# Redesigning a minibinder against a bacterial short subunit dehydrogenase

Our target was a bacterial short subunit dehydrogenase: MAKTIFITGATSGFGKLWTEALLQRGYNVVATSRKANAFTALSEKYGDQLLPLQLDITDREAVFAAVNKASEHFGQLDVVINNAGYGVFGAVEEIG

We started from this minibinder: MIIVNVREEEIGGRRVLVVDIEYDDESESLPRFIRSKLPEPIQKSESYEIRSKNRVTYVFPLNQ

Every structure and outcome here was predicted by computer, and none was measured.

## Methionine in place of Val4, leucine in place of Glu8, valine in place of Phe33

This variant brought a loss of predicted affinity. The binder's Val4 had made backbone hydrogen bonds to target Val80 and Asn82 and rested against Ile81, while the other two positions had no steady contact. The variant could not be placed reliably, so we could blame no single change.

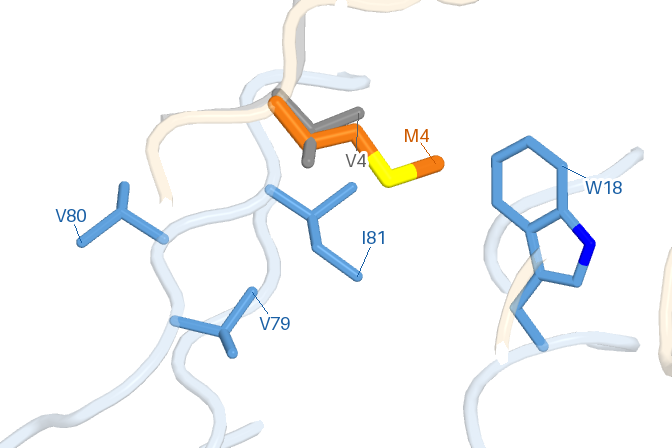
Methionine in place of Val4 near target Val80 and Ile81, with the old side chain gray, the new one orange and target residues blue. Here and below, any dashes link polar atoms that lie close in one sampled model; a bond that most other predictions lack is treated as absent in the text.

## Asparagine in place of Lys37

With Asn37, the binder appeared to match the starting design in predicted binding. In the binder's helix, Lys37 had grazed target Trp18. Asparagine made a backbone-mediated hydrogen bond there to no evident benefit, and was not kept.

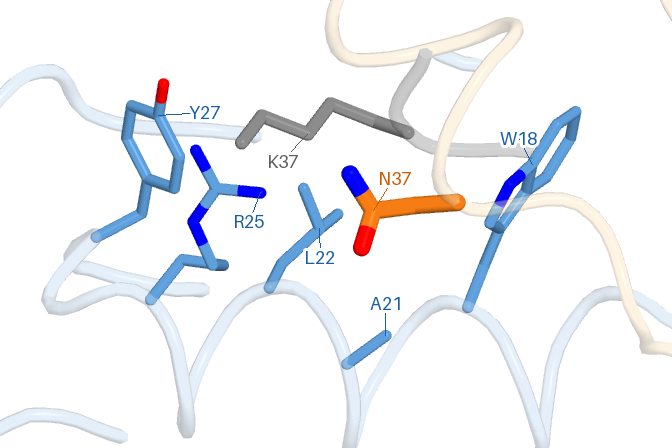
Asparagine in place of Lys37, near target Trp18 and Arg25.

## Valine in place of Ile3, phenylalanine in place of Val6

With these changes, predicted affinity fell. On the binder's first strand, Ile3 had only brushed the target, but Val6 had leaned on target Trp18 and paired backbones with Asn82. No dependable complex emerged; perhaps the ring crowded that pairing.

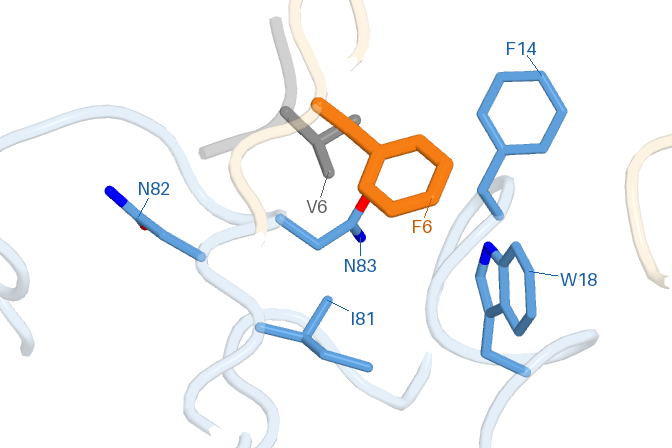
Phenylalanine in place of Val6, near target Trp18 and Asn82.

## Phenylalanine in place of Ile3, glutamine in place of Glu22

Computed affinity was similar to the starting design's, which we retained. Phe3 settled against target Val80, Phe89 and Val92, while position 22 stayed out of contact. More hydrophobic contact, then, did not guarantee progress.

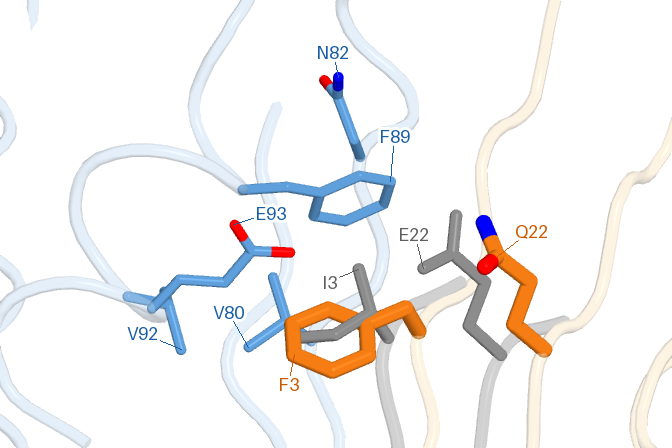
Phenylalanine in place of Ile3 and glutamine in place of Glu22, with target Val80, Phe89 and Val92.

## Methionine in place of Ile34, serine in place of Lys37, valine in place of Pro39

Binding was expected to be stronger, and this became the best design so far. Ser37 lightly touched target Trp18, Leu22, Arg25 and Tyr27, Met34 had no steady partner, and Val39 gave up proline's contact with target Phe14.

So where was the gain? Possibly in a shift of the binder, which brought its Met1 to target Ile95 and its Leu62 to target Phe14, and gave its Leu38 a backbone hydrogen bond to target Trp18.

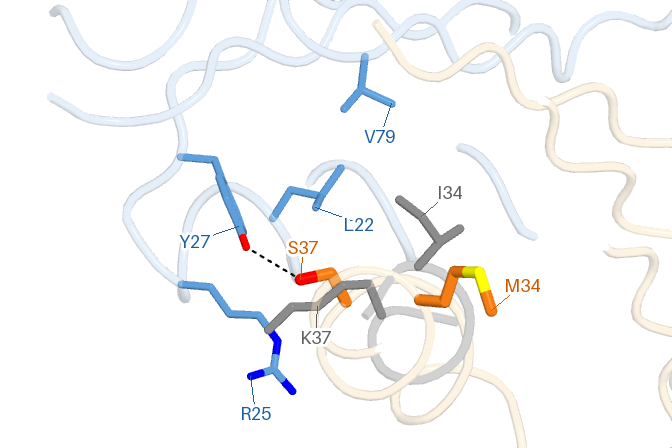
Serine in place of Lys37 and methionine in place of Ile34, with target Leu22, Arg25 and Tyr27.

## Valine in place of Ile2, threonine in place of Ile42

These changes left predicted binding about equally strong, and were set aside. Val2 preserved the backbone bonds to target Asp78 and Val80, which need no particular side chain. Thr42 stayed against target Phe14 and added a hydrogen bond to Trp18.

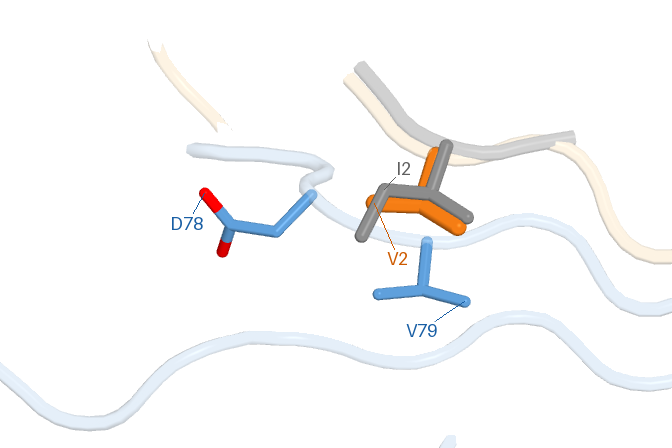
Valine in place of Ile2, beside target Asp78 and Val79.

## Phenylalanine in place of Leu17, asparagine in place of Pro41

This variant showed a loss of predicted affinity. The binder's Leu17 had touched target Phe14, and its Pro41 had lain against target Trp18 and Ala21. Now the binder moved: Phe17 had no steady partner, Asn41 merely skimmed target Phe14, and Val6 left target Trp18. A new salt bridge from binder Glu28 to target Lys3 evidently did not compensate.

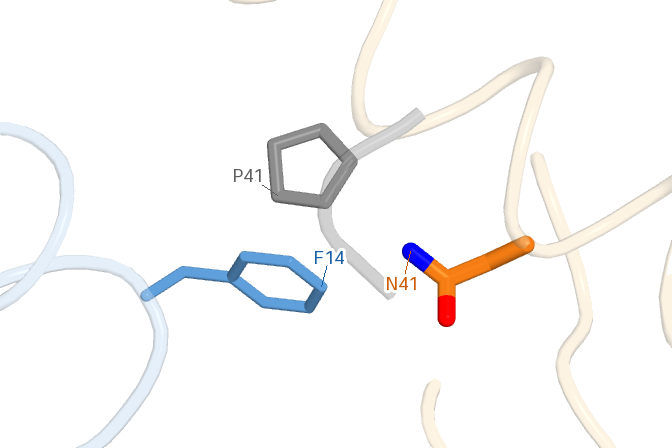
Asparagine in place of Pro41 near target Phe14, with the old binder overlaid on the new pose.

## Glutamate in place of Phe33, isoleucine in place of Thr57

With this pair, the modelled binder appeared to outbind the best design so far, and both changes went forward. Phe33 had rested on target Tyr27, whereas Glu33 only grazed it. The binder's Met34 now reached target Ile5 and Tyr27, and its Ser37 hydrogen-bonded to target Arg25. Removing the ring may have made room for methionine, although Ile57, away from the interface, could also have contributed.

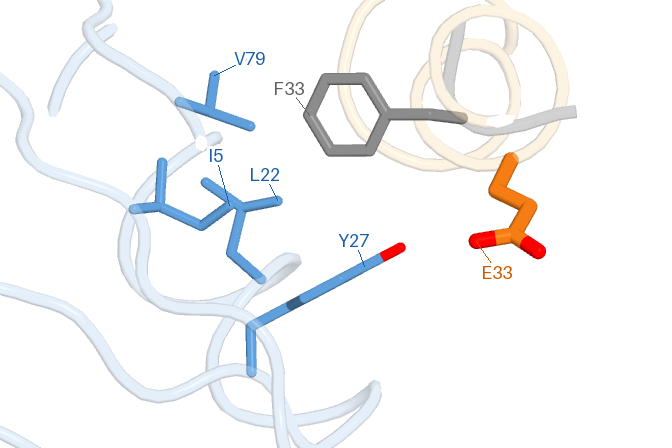
Glutamate in place of Phe33, near target Ile5 and Tyr27.

## Phenylalanine in place of Ile2, isoleucine in place of Glu33

Here, predicted affinity dropped. Phe2 kept the strand pairing, but Ile33 leaned on target Tyr27, while binder Met34 lost target Ile5 and Tyr27. That suggested a hydrophobic residue at 33 competed with methionine for this patch.

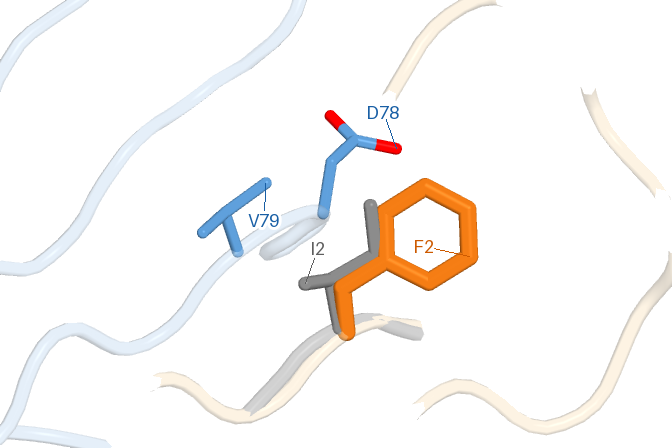
Phenylalanine in place of Ile2, beside target Asp78 and Val79.

## Tyrosine in place of Ser37, proline in place of Leu38

Computed affinity was far lower than for the best design so far. Both new residues touched target Trp18, but serine's hydrogen bond to target Arg25 vanished, as did leucine's backbone bond to Trp18 and its contact with Ile81. A bulky ring beside a rigid proline may have distorted the end of the binder's helix.

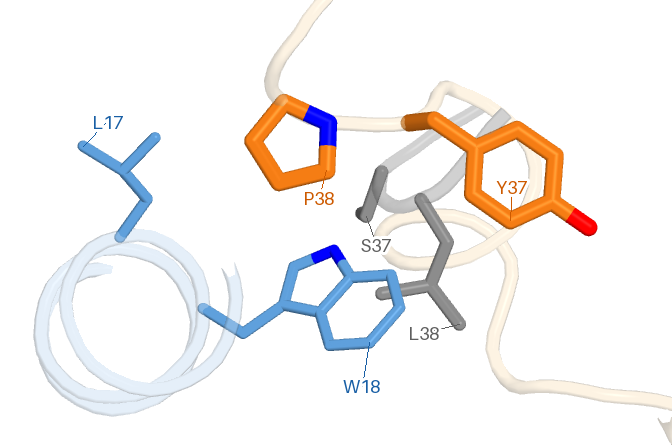
Tyrosine in place of Ser37 and proline in place of Leu38 near target Leu17 and Trp18, with the old binder overlaid on the new pose.

## Asparagine in place of Val4, valine in place of Ile42

Binding was expected to be far weaker, and the model found no convincing arrangement. Val4 had covered target Ile81, and Ile42 had met target Phe14 and Trp18. Polar asparagine favors strands less than valine does, so it plausibly upset the pairing, though we could not separate the two changes.

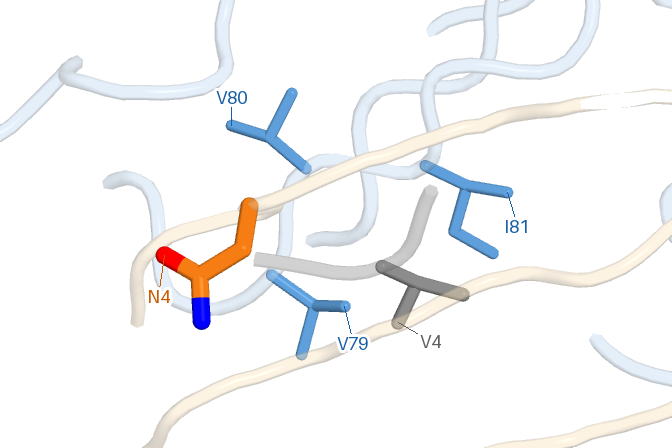
Asparagine in place of Val4 near target Val80 and Ile81, with the variant overlaid on the earlier pose.

## Phenylalanine in place of Leu17

On its own, this change made the binder more potent in predicted binding, and it was kept. Like leucine, Phe17 lay against target Phe14 and Trp18. A ring may suit those aromatic neighbors, though the contacts alone did not explain the gain. Its earlier poor showing might have reflected the accompanying Asn41 or the different parent design.

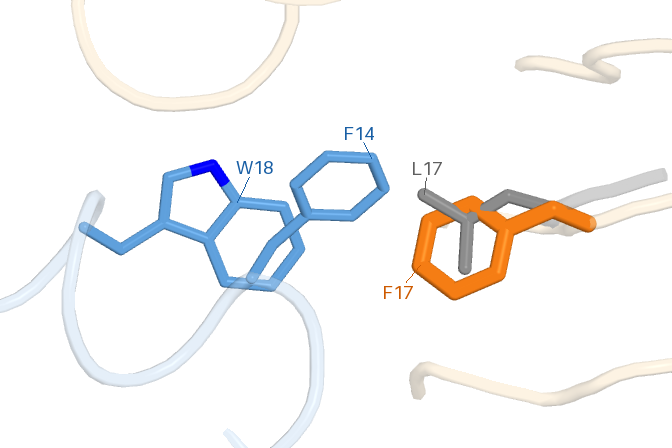
Phenylalanine in place of binder Leu17, near target Phe14 and Trp18.

## Histidine in place of Val6, tyrosine in place of Arg7

This variant gave a large loss of predicted affinity. His6 still touched target Trp18 and hydrogen-bonded to Asn83, but the backbone pairing with Asn82 was gone. Tyr7 lost arginine's faint contact with target Tyr86, and the binder shifted. Both larger residues tried at position 6 had now accompanied losses, suggesting limited room.

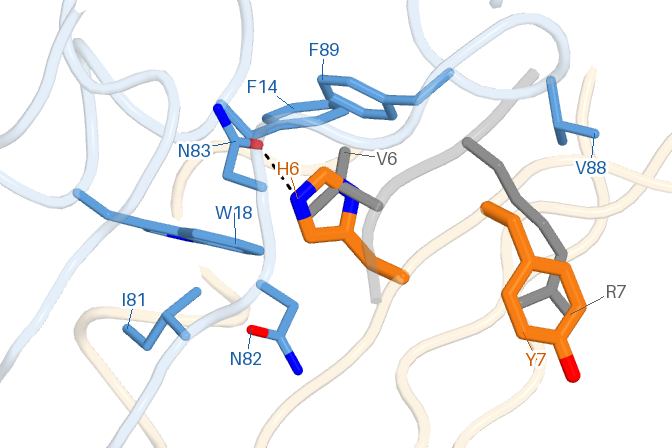
Histidine in place of Val6 and tyrosine in place of Arg7, with target Trp18, Asn82 and Asn83.

## Glutamine in place of Glu8, threonine in place of Ile42

With these two, predicted binding fell far short of the best design so far. Position 8 lost its light touch on target Tyr86, and position 42 left target Phe14. The binder moved, taking its Val6, Phe17 and Val19 off target Trp18. Threonine had been tolerated earlier, so its effect probably depended on context.

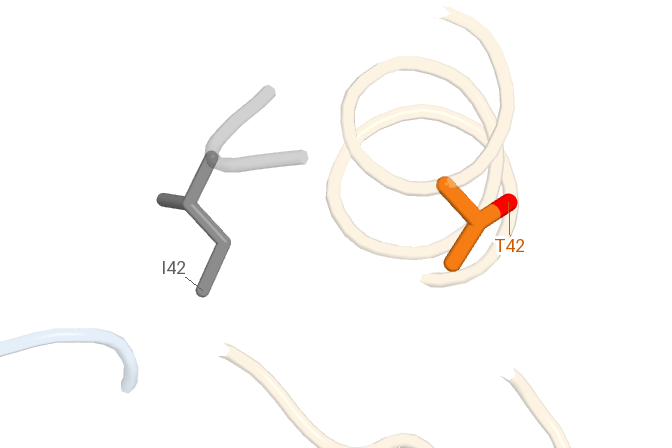
Threonine in place of Ile42, with the old binder overlaid on the new pose.

## Valine in place of Ile2, proline in place of Val39

With this pair, predicted affinity rose, and both were carried forward. Val2 kept isoleucine's contacts. Where Val39 had no steady partner, the restored proline nestled against target Phe14, Leu17 and Trp18, and binder Ser37 gained hydrogen bonds to Trp18. Proline's ring seemed to suit this hydrophobic helix face, but it was never tested alone.

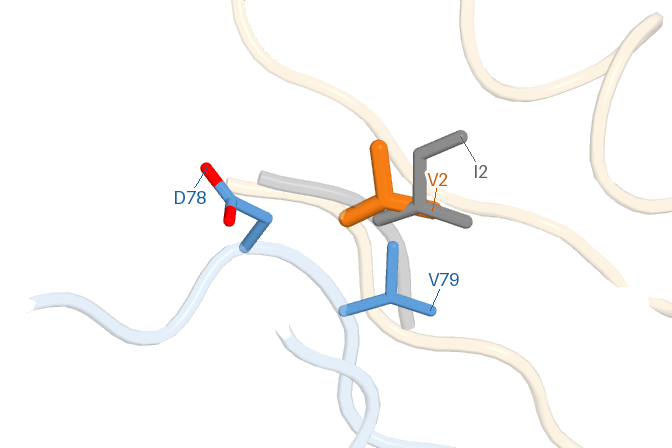
Valine in place of Ile2, beside target Asp78 and Val79.

## Glutamine in place of Leu30, alanine in place of Leu38

Computed affinity was much lower, with no trustworthy placement of the binder. Leu30 had rested against target Lys3, and Leu38 against target Trp18. Both changes removed hydrophobic surface, which may have loosened the binder's helix and loop from the target.

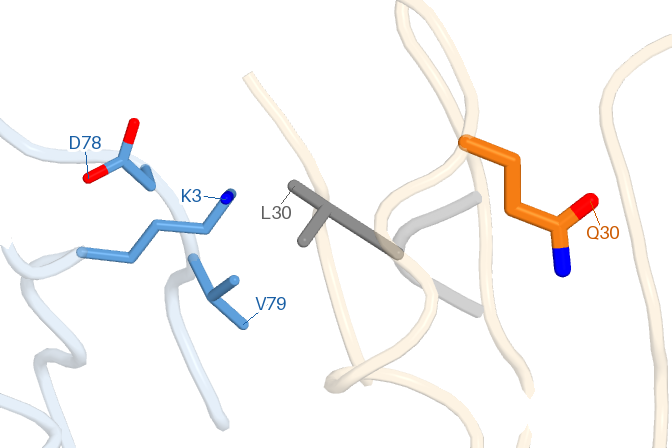
Glutamine in place of Leu30 near target Lys3, with the variant overlaid on the earlier pose.

## Alanine in place of Val4, isoleucine in place of Leu38

Binding was expected to be much weaker. Both positions kept their partners, yet binder Met34 moved from target Ile5 and Tyr27 to Trp18 and Ile81, and binder Ser37 lost its backbone bond to Trp18. Size and branching apparently mattered even among hydrophobic side chains.

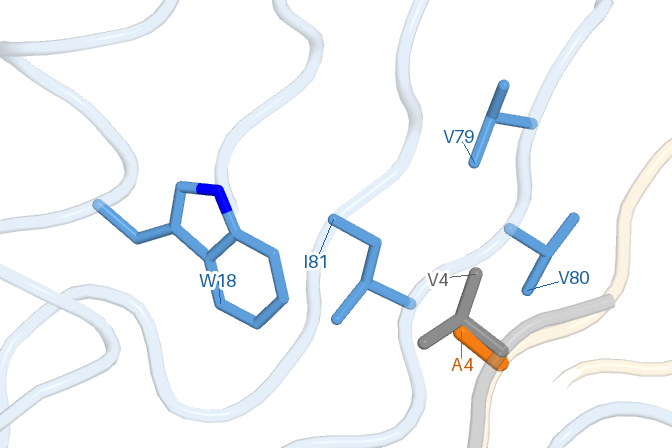
Alanine in place of Val4, near target Trp18 and Ile81.

## Valine in place of Arg35, glutamate in place of Ser36, threonine in place of Ile42

These changes made the binder less potent in predicted binding. Position 35 stayed out of contact, and Glu36 kept the backbone bond to target Arg25. However, Thr42 lost target Phe14, and binder Ser37 lost its backbone bond to target Trp18, which might explain the decline.

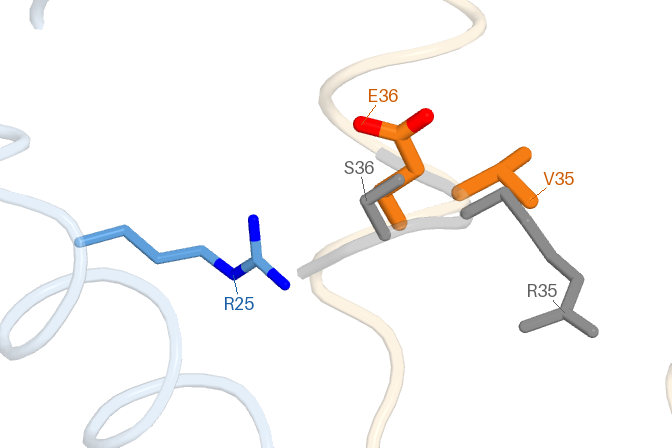
Glutamate in place of Ser36 and valine in place of Arg35, with target Arg25.

## The changes carried forward

The best design overall came from the variant that paired Val2 with the restored Pro39, and it was predicted to bind far better than the start. It also carried Phe17, Glu33, Met34, Ser37 and Ile57.

Its sequence was: MVIVNVREEEIGGRRVFVVDIEYDDESESLPREMRSSLPEPIQKSESYEIRSKNRVIYVFPLNQ

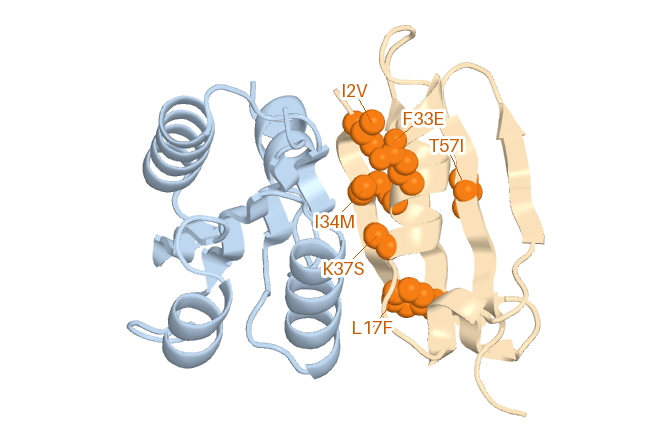
The final complex, with the target pale blue, the binder pale orange and side chains that differ from the start as orange spheres.

So what did this target want? First, the predictions favored a binder strand paired with the backbone of target Asp78, Val80 and Asn82, with valine or isoleucine at position 2 and valine at 4 and 6. Second, they favored hydrophobic cover for target Phe14 and Trp18, supplied by the binder's Phe17, Leu38, Pro39 and Ile42, with a small hydrogen-bonding serine at 37. Third, they favored binder Met34 against target Ile5 and Tyr27, beside a polar Glu33 that hydrogen-bonded to that tyrosine, and binder Leu30 against target Lys3.

What to avoid was less certain, because those changes came in groups. The predictions leaned against replacing the binder's Val4 or Leu38, putting rings at 6 or 37, and returning a hydrophobic residue to 33, while threonine at 42 was at best tolerated.